# A nanobody against a RelE/ParE family toxin

The surface we are looking at runs along the toxin's N-terminal strand, over the helices beside it, and onto a neighboring strand. Our target is a bacterial RelE/ParE family toxin from a type II toxin-antitoxin system, and our binder is a nanobody.

Here is the target: MELTFSKDALKFLKKLPTKDVKRVQTKILYLLNSVEQSGLVPSGELDIKALEGEWQGFLRMRVGKIRIIFAINSELDELQIHGINFRGNAYKTLSVDHAVALKIRT

Here is the starting binder: QVQLQESGGGLVQAGGSLRLSCAASGTIFSVFANGWYRQAPGKERELVAGITRRGRTNYADSVKGRFTISRDNAKNTVYLQMNSLKPEDTAVYYCAVGWYSMSTTYIEALYWGQGTQVTVSS

The two are predicted to dock like this:
């Protein structure tokens, strides 16, 4: 399974302290390995919830004060990181260009 | 802090070979994608080769069949094997560590090395 990032997620990562980037990397690696081995999102072990409404098909992972919005695209075999933000803003900043991909995956 | 250390540049005759190495520190290397970029005088920096976390490679057309990118996750090191070198390969070569981007289908560089000079004489 490949790991891909939106432009907005990459911009946010560039601003984070190295320690916070390492924490995010560790959680993303755990998520990747769990999905690859079991086909399941480890929502009991990681702070993950499915999103609803206009965000249906997305999941949210918390890493301390950081929220990560992601989707699993089975057709592309990708874990897609669509947004990374501090609490309160992550849901409103997703790109319109990715809306079609959002509706396809859970 | 992420630090990148390049090595293996130098002067070589046309038709010769060089192997560039880039050791990364301060990060979990296995999550990153890696790239080699080059910049000749008066030109923009261009992607030469990229490799994803799963080992999928991509090359500039000008180097296909001559250059090979590889990575060793145990050593946190990415390599560029450069064979059949030409004078037009003369440039500063930069190691990059970053993320595989949905929008570009290539590596979006987050961290850069200092660069290593490769000079190919005719």
């Amino acid at each position: 399974m490949e790991l891909t990032f939106s432009k907005d997620a990459l911009k946010f990562l560039k601003k984070l302290p190295t320690k916070d980037v390492k924490r995010v990397q560790t959680k993303i690696l755990y998520l990747l390995n769990s999905v690859e081995q079991s086909g399941l999102v480890p929502s009991g072990e990681l702070d993950i919830k499915a999103l609803e409404g206009e965000w249906q098909g997305f999941l949210r992972m918390r890493v301390g004060k950081i929220r990560i919005i992601f989707a699993i695209n089975s057709e592309l075999d990708e874990l897609q990181i669509h947004g990374i933000n501090f609490r309160g803003n992550a849901y409103k900043t997703l790109s319109v260009d990715h809306a079609v991909a959002l509706k396809i995956r859970t | 802090q992420v630090q990148l250390q390049e090595s293996g540049g130098g002067l070589v005759q046309a038709g010769g070979s060089l192997r560039l190495s880039c050791a990364a520190s301060g990060t979990i290397f296995s999550v990153f994608a890696n790239g080699w970029y080059r910049q000749a005088p008066g030109k923009e920096r261009e992607l030469v080769a990229g490799i994803t976390r799963r080992g999928r490679t991509n090359y500039a057309d000008s180097v296909k069949g001559r250059f090979t990118i590889s990575r060793d996750n145990a050593k946190n090191t990415v390599y560029l094997q450069m064979n059949s070198l030409k004078p037009e390969d003369t440039a500063v070569y930069y190691c990059a560590v970053g993320w595989y981007s949905m929008s570009t289908t290539y590596i979006e560089a987050l961290y850069w090395g200092q660069g290593t000079q490769v000079t190919v004489s005719s």

Numbering is sequential along each chain, with no antibody scheme. Every complex here is a model, and every binding outcome is a prediction drawn from those models.

At the start, the binder's CDR1 touches the helix carrying target Gln25 and Leu29, CDR2 covers target Met1 and Glu2, and CDR3 lies along the strand around target Phe5. We compare each design with the current lead, the best so far.

## Across the three loops

The binder bearing Ser30 to Gly and Tyr100 to Trp is predicted to engage the target about as tightly as the starting design does. Glycine gives up a glancing touch on target Leu29. Tryptophan loses contact with target Thr4 but keeps the backbone hydrogen bond to Phe5. We keep the starting design.

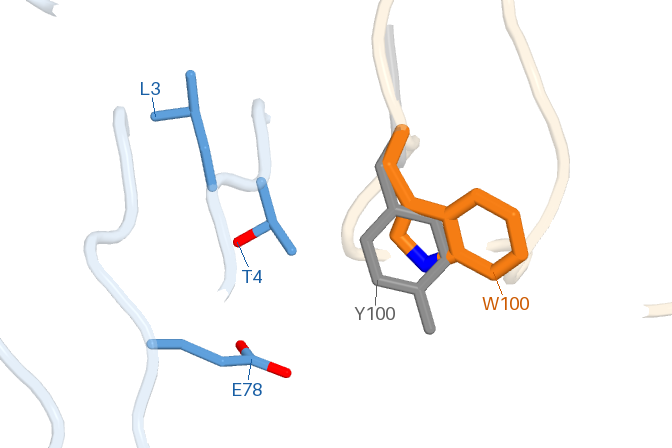
Tyr100 to Trp near target Leu3, Thr4 and Glu78, with the old side chain gray, the new one orange and target residues blue. Dashes in these pictures mark polar contacts in a single prediction; some don't hold up in repeat predictions, and the text doesn't count them.

Due to Thr52 to Ile and Leu110 to Val, the modeled interaction is undermined. Thr52 hydrogen-bonds to target Glu2, and Leu110 rests against target Lys14. Isoleucine has no hydroxyl and valine has less reach, but the variant has no reliable pose, so we cannot apportion the loss.

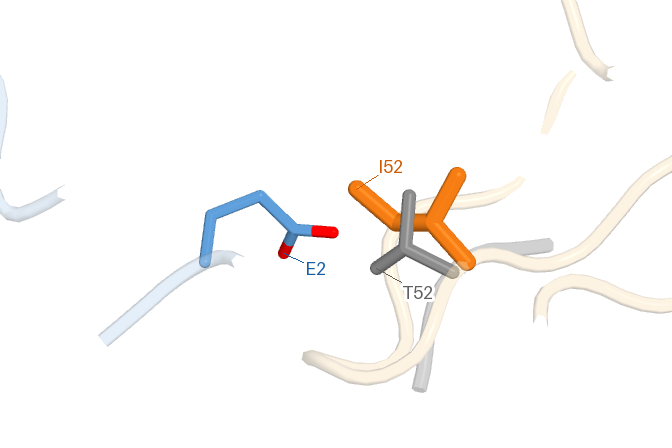
Thr52 to Ile beside target Glu2.

Judged against the current lead, the variant with Ile28 to His and Met102 to Thr has a looser predicted hold. Ile28 leans on target Gln25 and Thr26, while Met102 spans target Thr4, Phe5, Ser6, Gln80 and His82. Both replacements are more polar and could disturb that packing, though the model settles on no clear arrangement.

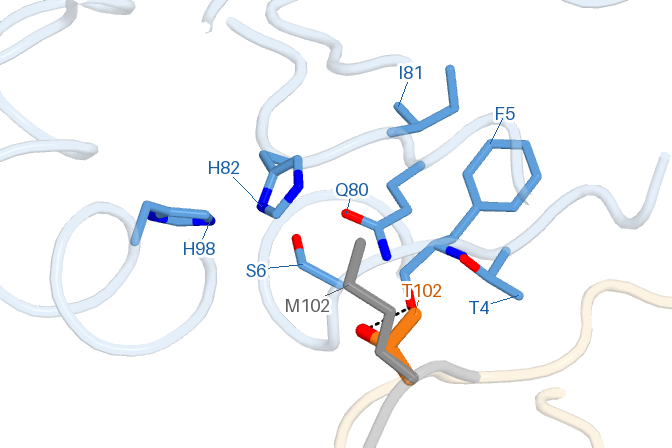
Met102 to Thr among target Thr4, Phe5, Ser6, Gln80 and His82.

Once Ser101 to Gln and Glu108 to Asp are made, the predicted interaction is greatly strengthened. Where serine only grazes the target, glutamine lies against its Lys7 and Leu10. Asp108 keeps the contact with target Leu10 and adds a salt bridge to Lys14. Elsewhere, binder Arg56 pairs with target Glu78, and binder Phe32 leaves target Gln25. Either substitution could be responsible, and both enter the current lead.

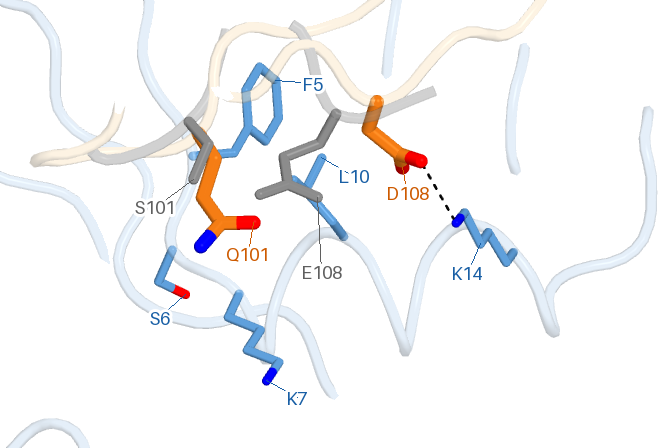
Ser101 to Gln and Glu108 to Asp with target Lys7, Leu10 and Lys14.

## Around the target's N-terminus

Incorporating Arg54 to Lys and Tyr106 to Val is expected to reduce affinity. Lysine touches target Met1 and Glu2 just as arginine does, and neither residue at 106 has a lasting target contact. The contacts leave this one unexplained.

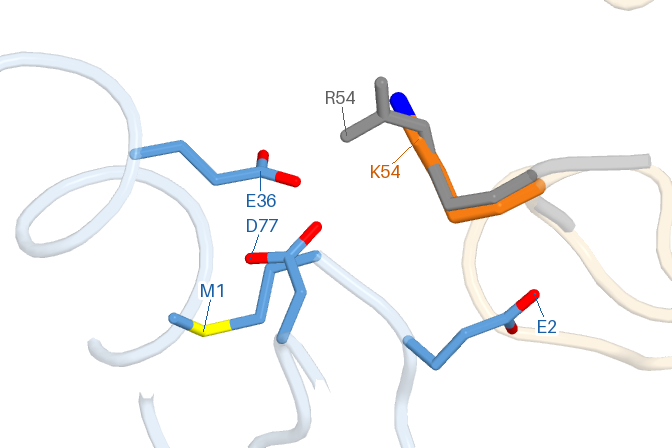
Arg54 to Lys near target Met1, Glu2, Glu36 and Asp77.

For Arg53 to Phe, the computed effect on binding is strongly unfavorable. Arginine hydrogen-bonds to the backbone of target Met1, lies against Leu32 and forms a salt bridge with Glu36. Phenylalanine can supply neither polar interaction, which plausibly explains why no convincing pose emerges.

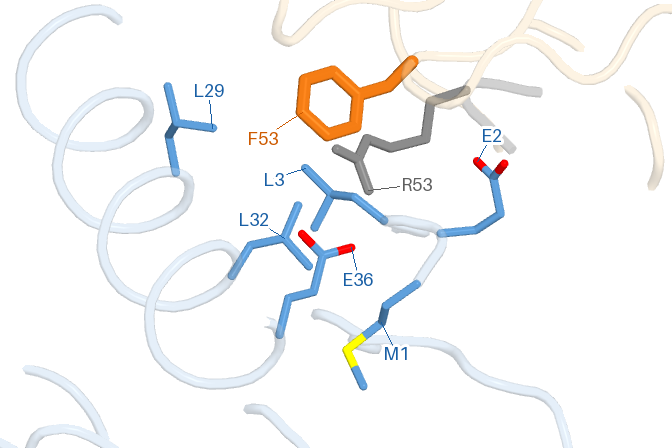
Arg53 to Phe near target Met1, Leu32 and Glu36.

The binder bearing Arg53 to Asn and Tyr100 to Trp is predicted to engage the target far less tightly than the current lead does. Asparagine hydrogen-bonds to the backbone of target Met1 and Leu3 but loses Leu32 and Glu36. Trp100 keeps the backbone bond and touches target Glu2 and Thr4. Tryptophan was tolerated in an earlier pair, so suspicion falls on the missing arginine.

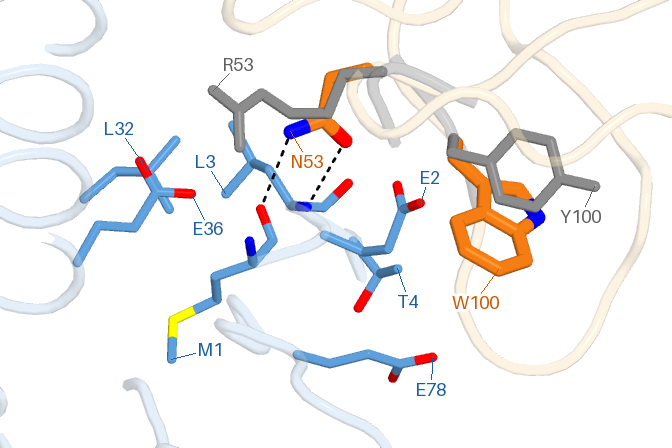
Arg53 to Asn and Tyr100 to Trp with target Met1, Glu2, Leu3, Thr4 and Glu36.

Due to Phe32 to Tyr and Tyr100 to Arg, the modeled interaction is reinforced. Phe32 has no steady contact in the current lead, whereas tyrosine reaches target Gln25 and hydrogen-bonds to it. Arg100 preserves the contacts with target Thr4 and Phe5 and forms a salt bridge with Glu78, which binder Arg56 relinquishes. Binder Val31 also leaves target Leu29. We carry both substitutions forward without crediting either alone.

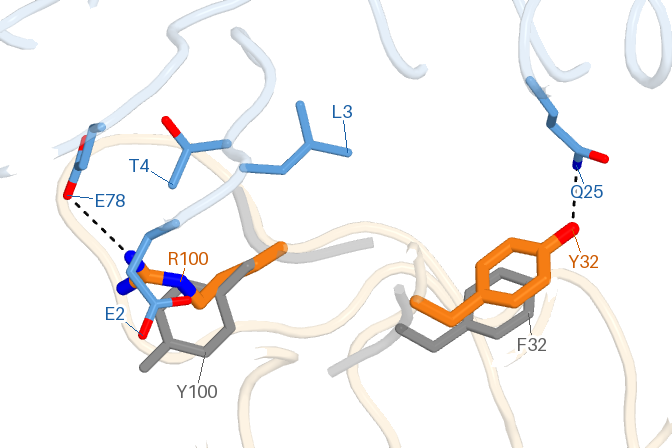
Tyr100 to Arg and Phe32 to Tyr with target Thr4, Gln25 and Glu78.

Judged against the current lead, the Arg100 to Glu variant's predicted hold is looser. The backbone bond survives, but the bridge to target Glu78 goes, and the new carboxylate sits near target Glu2. This acidic patch appears to disfavor another negative charge.

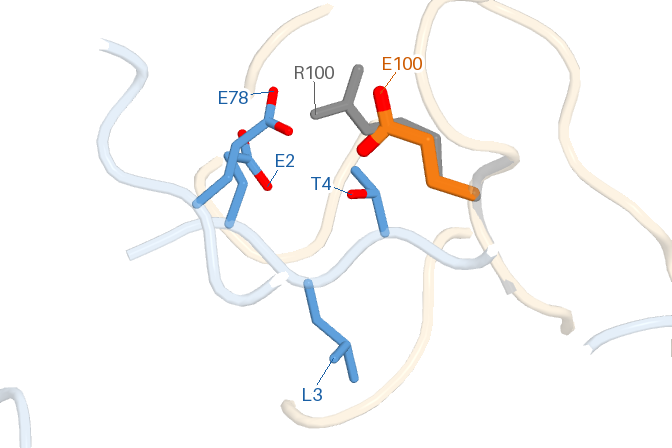
Arg100 to Glu near target Glu2, Thr4 and Glu78.

Once Thr52 to Glu and Arg56 to Tyr are made, the computed interaction is undermined. Glu52 trades a hydrogen bond with target Glu2 for a like charge beside it, and Tyr56 loses arginine's contact with that residue. Binder Arg53 and Arg54 gain backbone hydrogen bonds with Glu2, apparently too little to offset the poorer charge match.

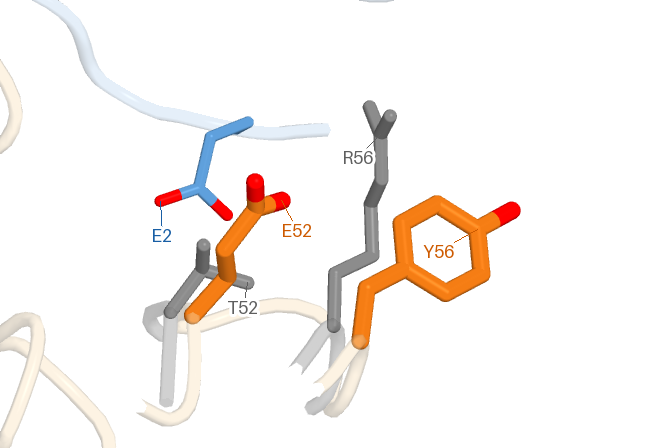
Thr52 to Glu and Arg56 to Tyr beside target Glu2.

## CDR1 and the CDR3 contact face

Incorporating Asn34 to Val is expected to boost affinity. Neither residue makes a steady target contact, so the interface offers no explanation. Valine might help support the binder's own loops, but that is conjecture. Val34 joins the current lead.

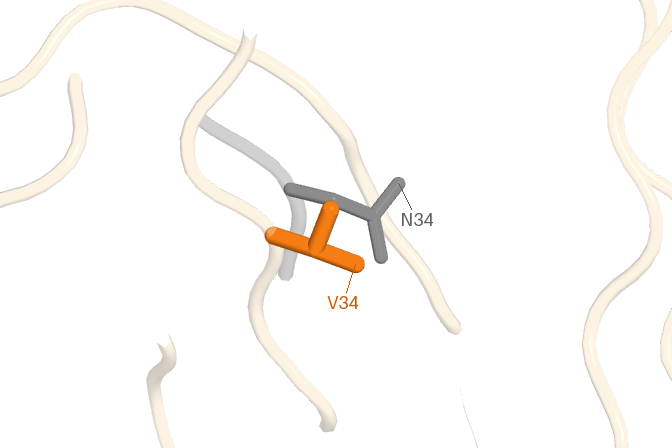
Asn34 to Val, with no target residue close enough to be drawn.

For Asp108 to Ser, the predicted effect on binding is essentially nil. Serine still touches target Leu10 but gives up the salt bridge to Lys14. That bridge seems dispensable, hinting that Gln101 mattered more in their joint gain. The current lead keeps Asp108.

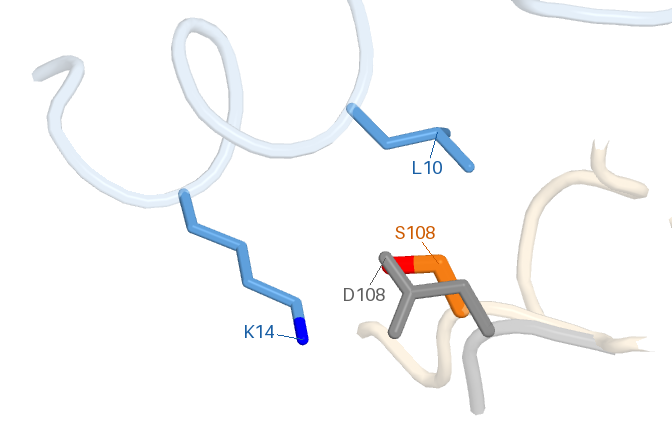
Asp108 to Ser beside target Leu10 and Lys14.

The binder bearing Trp99 to Thr and Asp108 to Ser is predicted to engage the target far less tightly than the current lead does. No dependable pose is found. Since Ser108 alone makes little difference, we look to position 99. Tryptophan covers target Leu3, Phe5, Leu10 and Gln25, a largely hydrophobic patch that threonine is probably too small to fill.

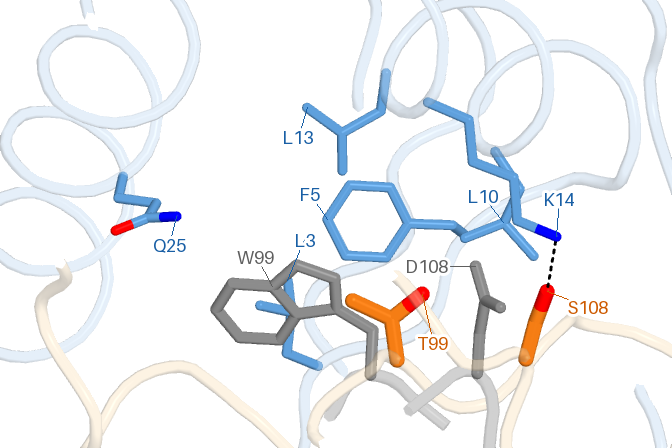
Trp99 to Thr and Asp108 to Ser with target Leu3, Phe5, Leu10, Lys14 and Gln25.

## Where CDR2 and CDR3 flank the first strand

Due to Arg53 to Leu and Met102 to Ile, the modeled interaction is severely undermined. Isoleucine retains methionine's contacts, including the backbone bond to target Phe5. Leucine merely brushes target Glu2, Leu29 and Leu32, with no bond to Met1 or Glu36. Position 53 is the likelier cause, although this pair cannot clear Ile102.

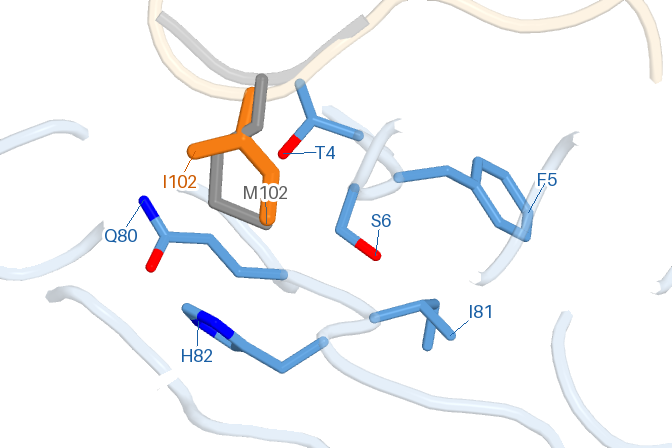
Met102 to Ile among target Thr4, Phe5, Ser6, Gln80 and His82.

Judged against the current lead, the Arg53 to Ile variant's predicted hold is looser. Isoleucine finds target Leu3 but abandons Met1, Leu32 and Glu36, while binder Trp99 loses Leu3. The drop is smaller than in the earlier designs altering this position, yet hydrophobic contact still seems a poor exchange for arginine's reach and charge.

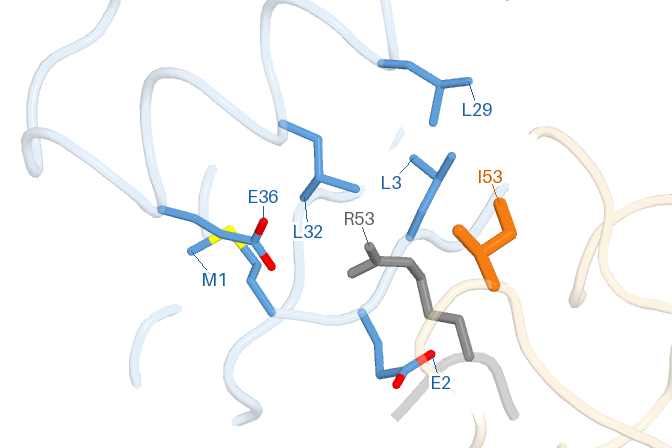
Arg53 to Ile near target Met1, Leu3, Leu32 and Glu36.

Once Gln101 to Asp is made, the computed interaction is sharply undermined. You might expect an acid to suit target Lys7, but the shorter aspartate loses that contact and keeps only Leu10. Binder Trp99 also loses target Leu3, and Arg100 switches from target Glu78 to Glu2. Glutamine's length and neutrality may help seat the whole loop.

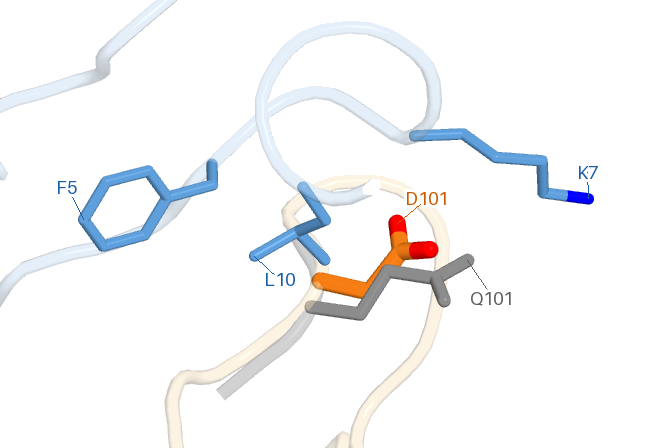
Gln101 to Asp near target Phe5, Lys7 and Leu10.

Incorporating Trp99 to Phe and Gln101 to Ser is expected to reduce affinity. Phenylalanine keeps tryptophan's partners and adds target Leu13, whereas serine only skims target Phe5, Lys7 and Leu10. Losing glutamine's packing is a reasonable explanation, though the smaller ring may contribute.

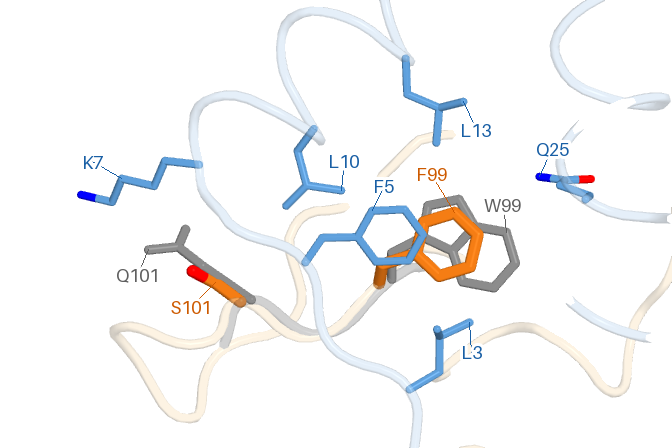
Trp99 to Phe and Gln101 to Ser with target Leu3, Phe5, Lys7, Leu10 and Leu13.

For Arg54 to Tyr with Arg56 to Lys, the predicted effect on binding is unfavorable. Tyrosine maintains contact with target Met1 and Glu2. Arg56 forms a salt bridge with Glu2 in the current lead, but lysine hardly reaches it. The lost bridge and the reduced positive charge could both matter.

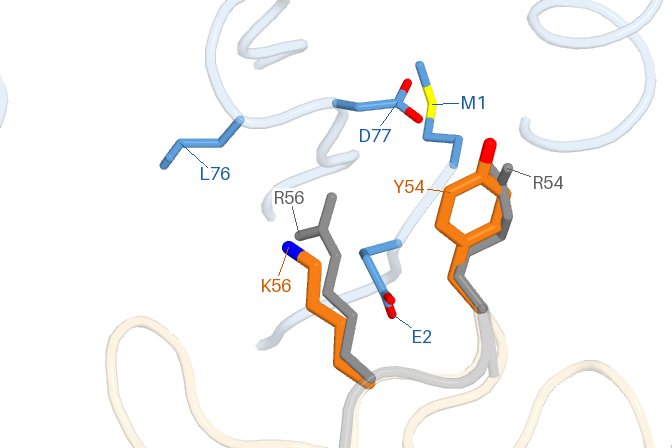
Arg54 to Tyr and Arg56 to Lys near target Met1, Glu2, Leu76 and Asp77.

The binder bearing Arg53 to Pro is predicted to engage the target far less tightly than the current lead does. Proline loses Met1, Leu32 and Glu36 on the target and just grazes Glu2. Binder Arg56 shifts from target Glu2 to Glu78. Again the missing arginine contacts fit the result, and proline may also constrain the loop.

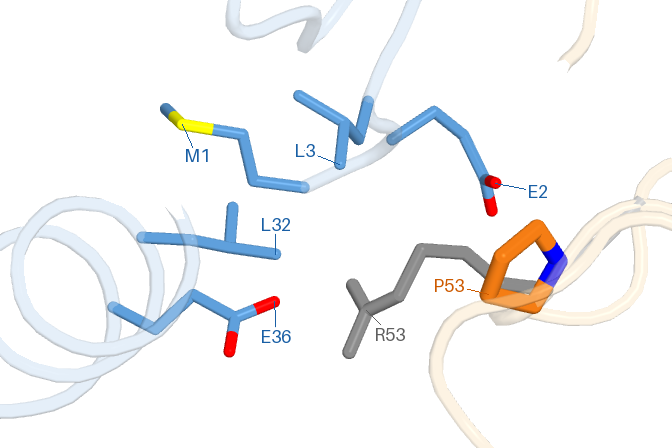
Arg53 to Pro near target Met1, Glu2, Leu32 and Glu36.

## The whole interface

The best design overall carries Phe32 to Tyr, Asn34 to Val, Tyr100 to Arg, Ser101 to Gln and Glu108 to Asp. It is predicted to bind far better than the start, with a confidently modeled interface.

Here is its sequence: QVQLQESGGGLVQAGGSLRLSCAASGTIFSVYAVGWYRQAPGKERELVAGITRRGRTNYADSVKGRFTISRDNAKNTVYLQMNSLKPEDTAVYYCAVGWRQMSTTYIDALYWGQGTQVTVSS

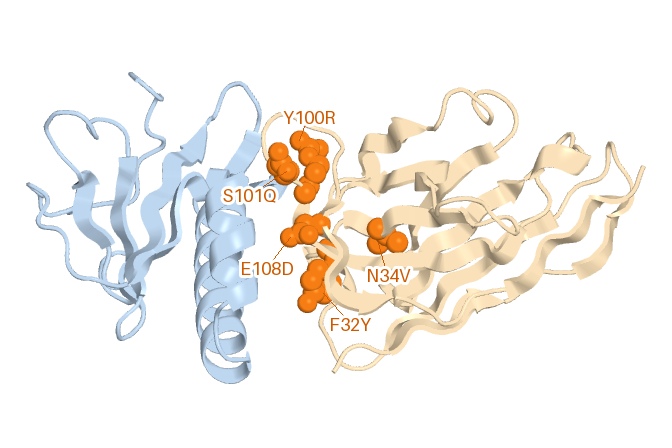
The final complex, with the target pale blue, the binder pale orange and side chains that differ from the start as orange spheres.

So what does this target want? In CDR2, the predictions favor arginine at 53, spanning the target's Met1 backbone, Leu32 and Glu36; every design replacing it fares worse. They also favor keeping Thr52, Arg54 and Arg56 around target Glu2, although these were changed only in pairs.

In CDR3, they favor a large aromatic at 99 over the hydrophobic patch, arginine at 100 facing target Glu78, and a long, neutral glutamine at 101 against target Lys7 and Leu10. Binder Arg100 and Met102 hold target Phe5 through backbone hydrogen bonds. Position 108 accepts either aspartate or serine.

In CDR1, they favor Val34, for reasons the contacts do not reveal. Tyr32 is less certain, since it arrived with Arg100 and its bond to target Gln25 is absent from the final model.

The predictions argue against adding acids near target Glu2 and Glu78, shortening the side chain at binder position 101, putting a small polar residue at 99, or giving up Arg53.